User: The target is a DUF4442 domain-containing protein, with this sequence: MSTPLLSLYHRLQRWPAGTWLFSRAVCFKAPYFASIAPRITRLEHGRCEGTLADRRRVRNHIGTVHAIAMCNLAELTAGLMVDASLPKGMRWIPKGMQVQYLAKARGTLQAVALPAQPIVAAAEGYALPVTVSVRDRAGTEVFSAVIDMWMSPAK

The starting design is a 72-residue minibinder: DSKEHEKMLKAMIKEAEEVIKEMFKMFKEENNLSKDELKKLYKDRNAFLKEAKAKLKKANKKMKEAEEKANQ

The predicted pose of the binder on its target:
């Protein structure tokens, strides 16, 4: 009884290039995210992991990964995590994001998006903070975010 | 076995087409698209299906080559 998005992810993961296929298809839905060429390497209830390759197109003028590219990755992974965890009859929208730029970001980066509290069905709207941590290959956290989701009953 | 790889490739392509079509259906349902925008959406879907088939064929060929090398 997975969500539609999570079911589609798992169906593709059985095949070679399944991660690429899923990640590219998501970028048709939300073309702005394509600018970082994201790879969604893990998607499950309550967790999304994605990567961003350190390419010229995502770098700032001093040669590190641009802060806004990391914001892009954070919003994408948080939204996918919530959508993969969405109880029947609920919907979500982002209401805001707070970010911290913690270190210069170089090389392939990995984001991990997690809910700060349980994702539950409810008769009324409620706030759901989602944390996103972005780390480099050495494990150094280079960026963190808290994205305030508004969860509400679907019409 | 060449027949086994051909069967696997057909299954991969069929499953990928079904998933991609379902994802684009979700895009359509989540948006209020004009007639022109709908036409472009389906054109883009069809172009992506072609790209996906090519990617799967390439990935399947690499798997076959790796299996043959491992059996030497």

What is the site like?

Model: It is a mostly helical surface where leucines and aromatic side chains lie alongside arginines and a lysine, with a loop bearing Trp15 and Pro16. The binder lays two helices across it. All structures and binding effects here are model predictions, not experimental findings.

User: In binder helix 1, Glu15 forms salt bridges with target Arg11 and Arg14 and rests against Arg11 and Trp15. Does E15Q confer improved recognition of the target?

Model: No, predicted recognition worsens sharply, and no reliable bound structure emerges. Glutamine has a similar size but no charge, so the salt bridges probably matter. The starting design remains the reference, meaning the best so far.

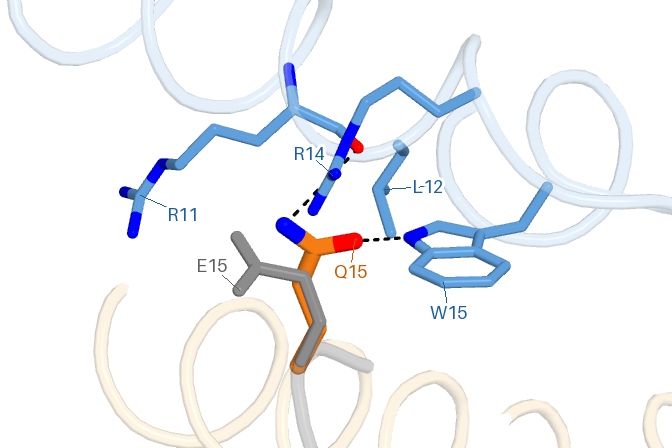
E15Q is shown with the old side chain gray, the new one orange, and target Arg11, Leu12, Arg14 and Trp15 blue. Only one of the repeated predictions is pictured each time, with dashes for its possible hydrogen bonds; a bond that most other predictions lack is treated as absent in the text.

User: Leu56, in binder helix 2, touches target Leu21. Rate L56R: helps, hurts, or neutral?

Model: It hurts badly in the prediction, leaving the binder's placement uncertain. A long, positive side chain may be hard to accommodate beside that nonpolar leucine.

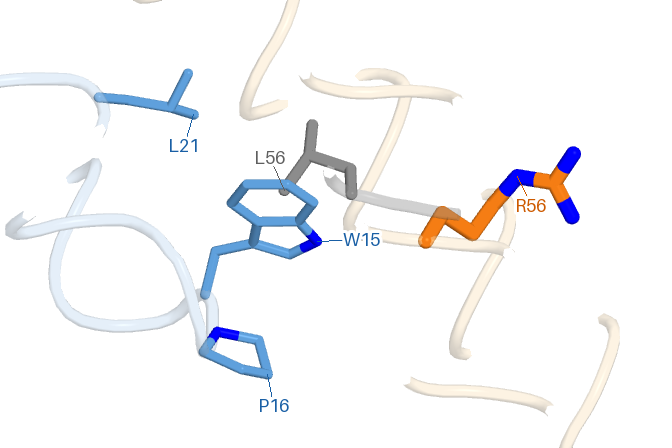
L56R is shown with target Trp15, Pro16 and Leu21.

User: Back at binder Glu15, which pairs with the two target arginines, does E15S reduce affinity?

Model: Yes, predicted affinity drops steeply, with no dependable pose. Serine, like glutamine, lacks the negative charge, which again appears important.

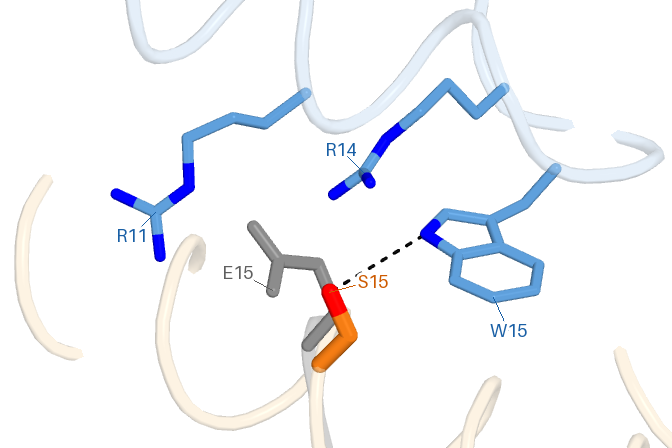
E15S is shown with target Arg11, Arg14 and Trp15.

User: Phe48, in binder helix 2, lies against target Trp20, Arg24, Ala25 and Phe28. Would swapping the reference for the F48M mutant improve our hit?

Model: No, it is a large predicted setback, and the mutant cannot be placed confidently. Flexible methionine probably cannot reproduce the ring's fit against this broad patch.

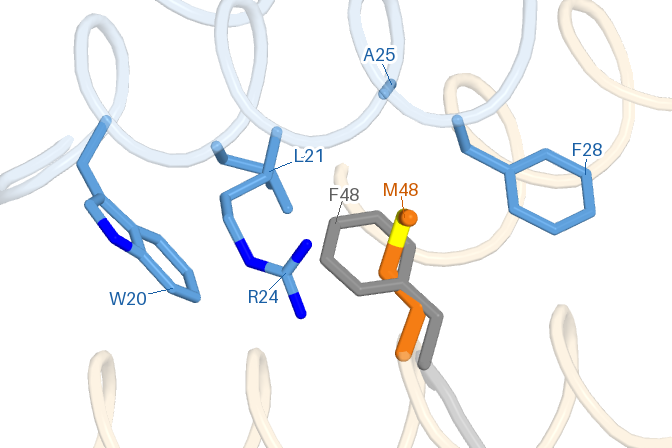
F48M is shown with target Trp20, Leu21, Arg24, Ala25 and Phe28.

User: Met8, in binder helix 1, only grazes target Trp15. Can the M8L mutant out-bind the reference?

Model: Yes, it is predicted to, and it becomes the reference. Leucine also just grazes the tryptophan, while binder Glu15 loses its packing against target Arg11 but keeps the salt bridge. These contacts do not explain the gain.

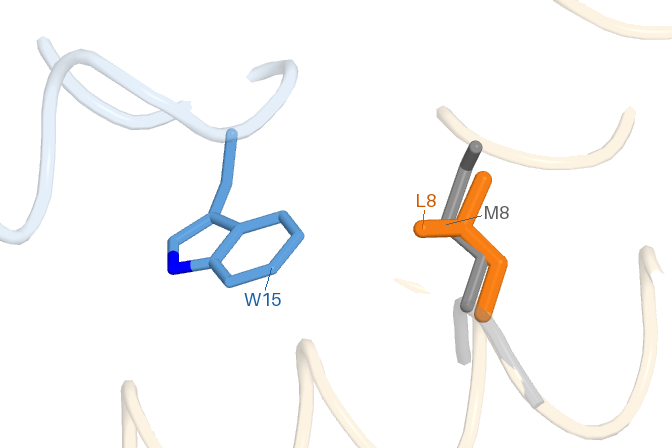
M8L is shown beside target Trp15.

User: Asn60, in binder helix 2, has no consistent contact with the target. Does N60F confer improved recognition?

Model: Yes, predicted recognition improves, and the edit is kept. Phenylalanine only brushes target Pro16. It might add nonpolar cover near the loop, but so light a contact leaves the cause unclear.

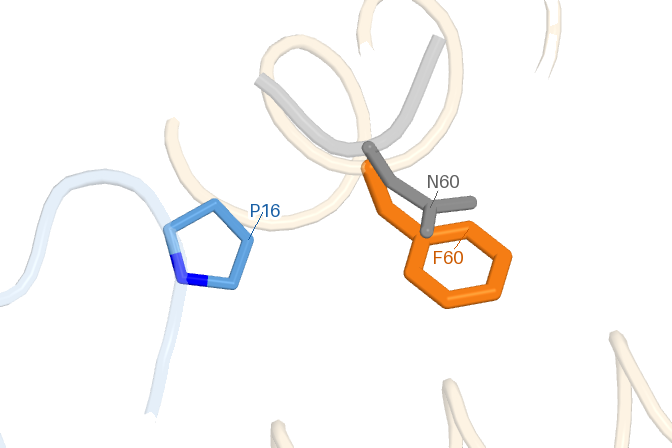
N60F is shown beside target Pro16.

User: Met23, in binder helix 1, nestles among target Leu8, Phe22, Ala25 and Val26. Does M23N help, hurt, or make no difference?

Model: It hurts predicted binding greatly, and no trustworthy pose remains. A short, polar amide likely suits this greasy patch poorly.

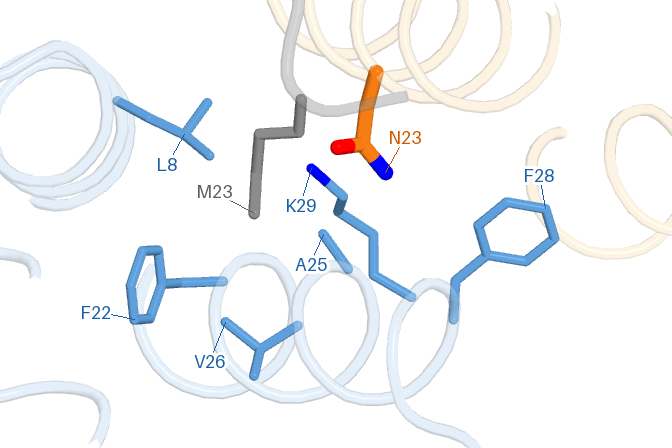
M23N is shown with target Leu8, Phe22, Ala25 and Val26.

User: Binder Glu15 pairs with the target arginines, Met23 sits in that patch, and Glu30, late in helix 1, forms a salt bridge with target Lys29. Does E15G+M23L+E30I reduce affinity?

Model: Yes, computed affinity falls sharply, and the new contacts cannot be read with confidence. Losing binder Glu15 is a plausible cause, given the earlier mutants, but this combination cannot separate the three edits.

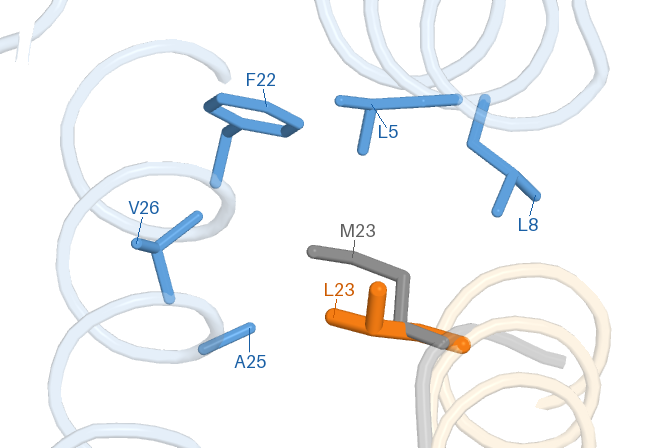
The M23L edit of this mutant is shown with target Leu5, Leu8, Phe22, Ala25 and Val26.

User: Ala16, in binder helix 1, lightly touches target Leu12 and Leu21. Would switching to the A16S mutant improve our hit?

Model: Yes, it is a predicted improvement, and A16S joins M8L and N60F in the reference. Serine skims the same leucines and also target Trp15. Such faint contacts offer no clear explanation.

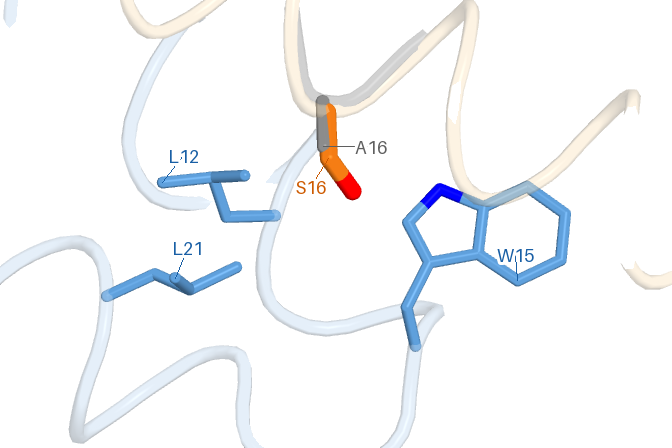
A16S is shown with target Leu12, Trp15 and Leu21.

User: Binder Leu56 still rests on target Leu21. Can the L56Q mutant out-bind the reference?

Model: No, it ties in the prediction and is not kept. Glutamine retains that contact and hydrogen-bonds to the backbone of target Pro16, while binder Glu15 loses its packing against target Trp15. Polarity seems tolerable here, so arginine's problem is more likely charge or length.

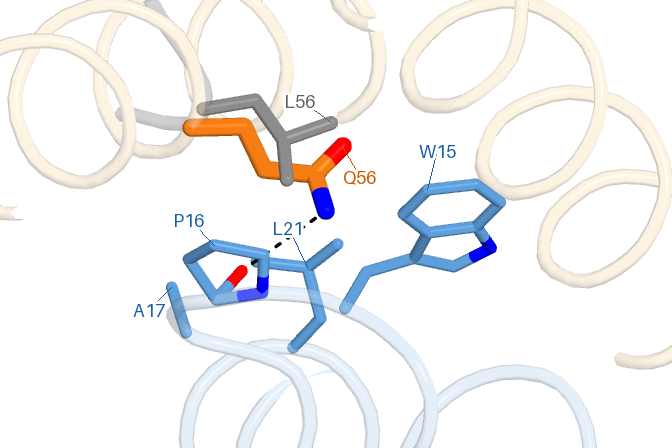
L56Q is shown with target Trp15, Pro16, Ala17 and Leu21.

User: Binder Met23 contacts target Leu8, Phe22, Ala25 and Val26. Does M23L alone improve recognition?

Model: No; predicted recognition is about the same, so methionine stays. Leucine reaches only target Leu8 and Phe22, and binder Met63 loses touch with target Pro16. A nonpolar replacement seems sufficient, which points to the other edits, or the combination, for the triple mutant's decline.

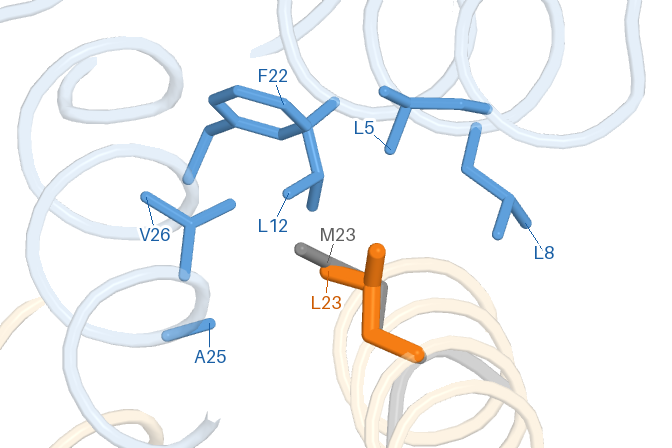
M23L is shown with target Leu8, Phe22, Ala25 and Val26.

User: Binder Glu30 pairs with target Lys29, while Asn31 in the binder's loop and Asn71 in helix 2 make no lasting target contact. How does E30Q+N31L+N71A rate?

Model: It helps predicted binding, and all three edits are carried forward. Binder Gln30 hydrogen-bonds to target Lys29, and both it and Leu31 press against that lysine, while Ala71 makes no steady contact. Binder Met26 also gains contact with target Pro4. Covering the lysine's hydrocarbon stem may outweigh the lost salt bridge, but no single edit can be credited.

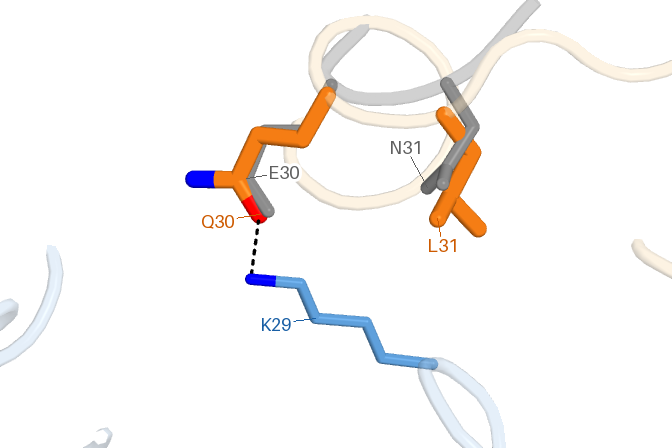
E30Q+N31L is shown beside target Lys29.

User: Ala11, in binder helix 1, scarcely reaches target Trp15. Does A11K reduce affinity?

Model: No, predicted affinity seems steady, and the reference stands. Lysine lies against the tryptophan, but binder Glu15 stops doing so, and binder Glu15 and Glu18 both lose their salt bridges to target Arg11. The gain and losses may cancel.

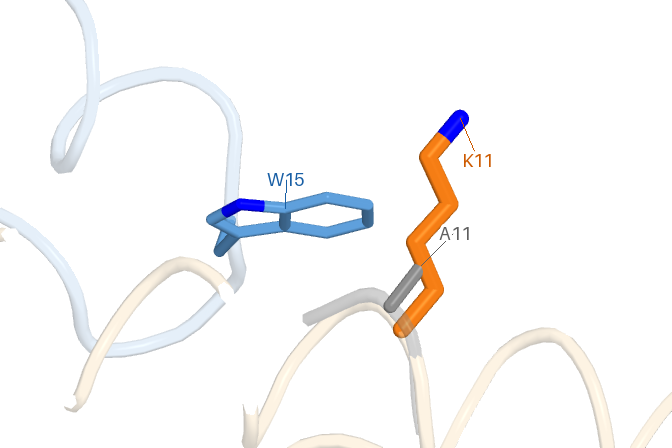
A11K is shown beside target Trp15.

User: Ala52, in binder helix 2, sits against target Leu21. Would swapping in the A52R mutant improve our hit?

Model: No, it is a major predicted setback, with no reliable bound arrangement. There is probably too little room for a bulky, charged residue where a methyl group meets the target.

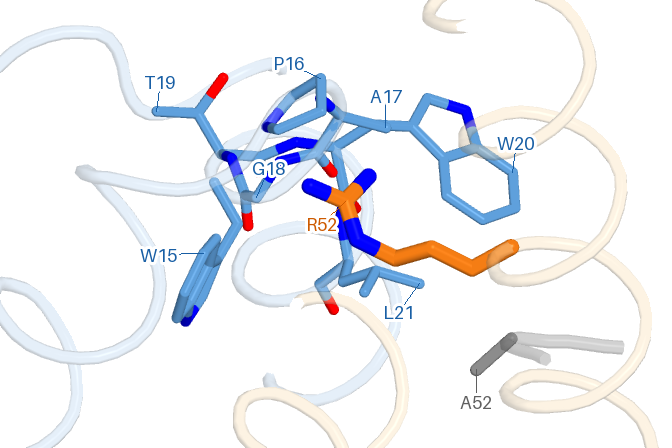
A52R is laid onto the reference's pose, beside target residues Trp15 through Leu21.

User: In the current reference, binder Met23 still touches target Leu8, Phe22, Ala25 and Val26. Can the M23L mutant out-bind this version?

Model: No, the prediction is again a tie, and methionine stays. Leucine keeps only target Leu8 and Phe22, suggesting that nonpolar contact with those two is enough.

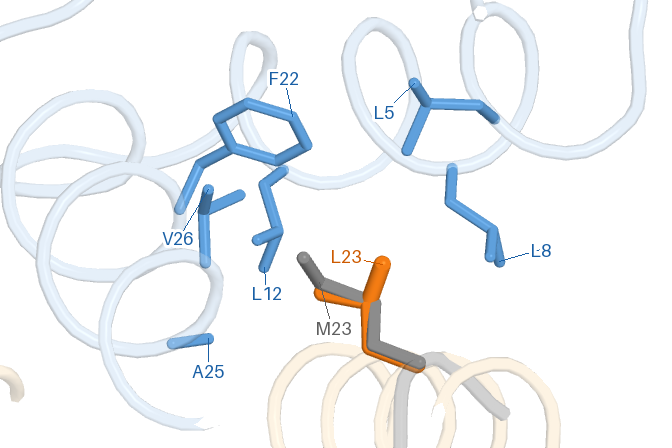
M23L is shown among target Leu5, Leu8, Leu12, Phe22, Ala25 and Val26.

User: Asp44, in binder helix 2, leans on target Phe28. Does D44K confer improved recognition?

Model: No; modelled recognition is essentially unaffected, and the edit is dropped. Lysine touches the same ring, so the sign of the charge seems unimportant here.

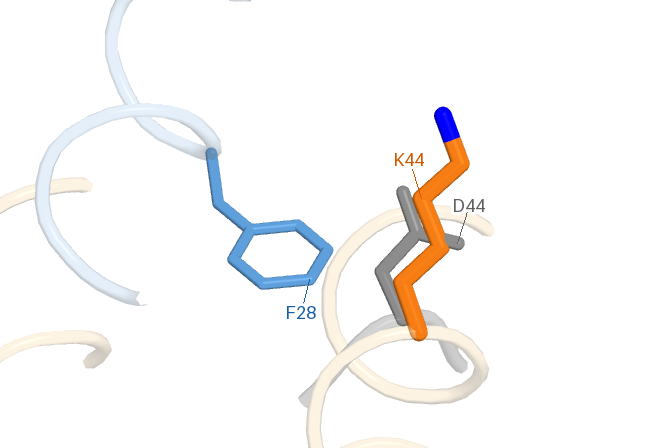
D44K is shown beside target Phe28.

User: Phe27, in binder helix 1, covers target Ala25, Val26, Phe28 and Lys29. Rate F27S: helps, hurts, or neutral?

Model: It hurts predicted binding. Serine keeps target Phe28 and Lys29 but loses Ala25 and Val26. Elsewhere, binder Glu15 and Ile20 gain packing with target Arg11 and Phe28 respectively, while binder Met26 and Asp44 part from target Pro4 and Phe28. The small side chain likely leaves nonpolar surface uncovered.

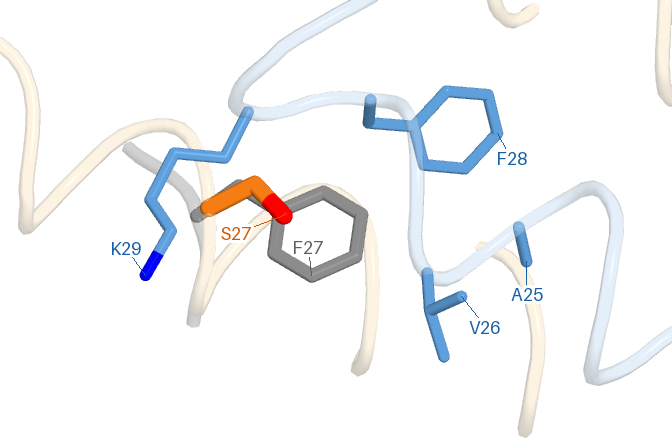
F27S is shown with target Ala25, Val26, Phe28 and Lys29.

User: Binder Phe48 now contacts target Leu21, Arg24, Ala25 and Phe28. Does F48Y reduce affinity?

Model: Yes, expected affinity decreases greatly, and the pose becomes uncertain. Tyrosine adds only a hydroxyl, which may clash or be buried without a partner. Together with F48M, this suggests a close fit to phenylalanine.

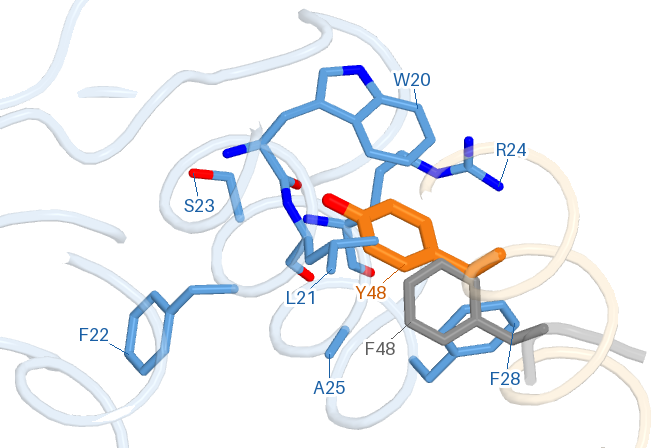
F48Y is laid onto the reference's pose, near target Trp20, Leu21, Arg24, Ala25 and Phe28.

User: Met63, in binder helix 2, touches target Pro16. Would replacing the reference with the M63V mutant improve our hit?

Model: No, it is predicted to be a lateral change. Valine keeps the proline contact, so a smaller nonpolar side chain appears adequate.

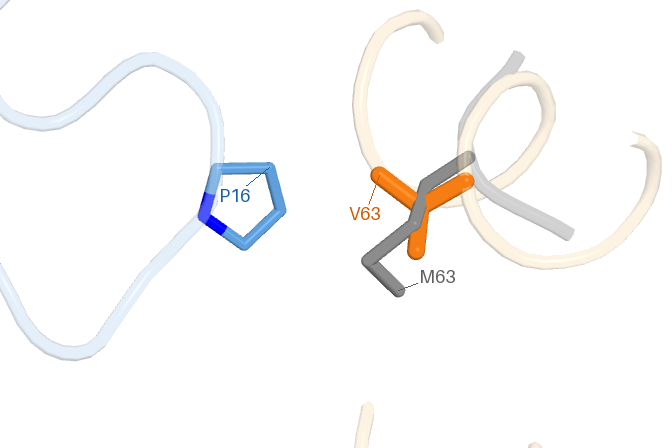
M63V is shown beside target Pro16.

User: Which design is best overall?

Model: The one carrying M8L+A16S+E30Q+N31L+N60F+N71A, which has a confidently modelled interface and is predicted to bind far better than the start. Its sequence is: DSKEHEKLLKAMIKESEEVIKEMFKMFKEQLNLSKDELKKLYKDRNAFLKEAKAKLKKAFKKMKEAEEKAAQ

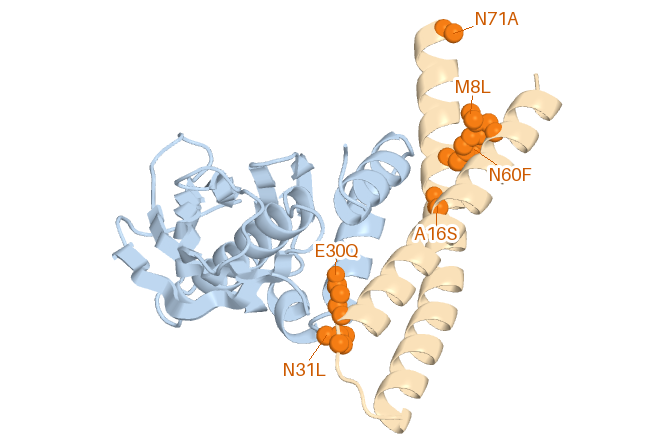
The final complex has the target in pale blue, the binder in pale orange, and side chains that differ from the start as orange spheres.

User: What does this target want from a binder?

Model: The predictions favor a nonpolar core with a charged anchor beside it. That anchor is binder Glu15, facing target Arg11 and Arg14, and neither glutamine nor serine can stand in for it. In the core, they favor phenylalanine at binder positions 27 and 48, around target Ala25 and Phe28, methionine or leucine at 23, and a small alanine at 52 against target Leu21.

The computed gains come from binder Leu8, Ser16 and Phe60, whose light contacts leave the reasons open, and from Gln30 and Leu31 at target Lys29, introduced together with Ala71. Binder positions 11, 44 and 63 each tolerate the one replacement tried, and 56 accepts glutamine.

The predictions argue against removing the binder's charge at 15, placing small polar residues at 23 or 27, putting arginine at 52 or 56, or making even conservative changes at 48.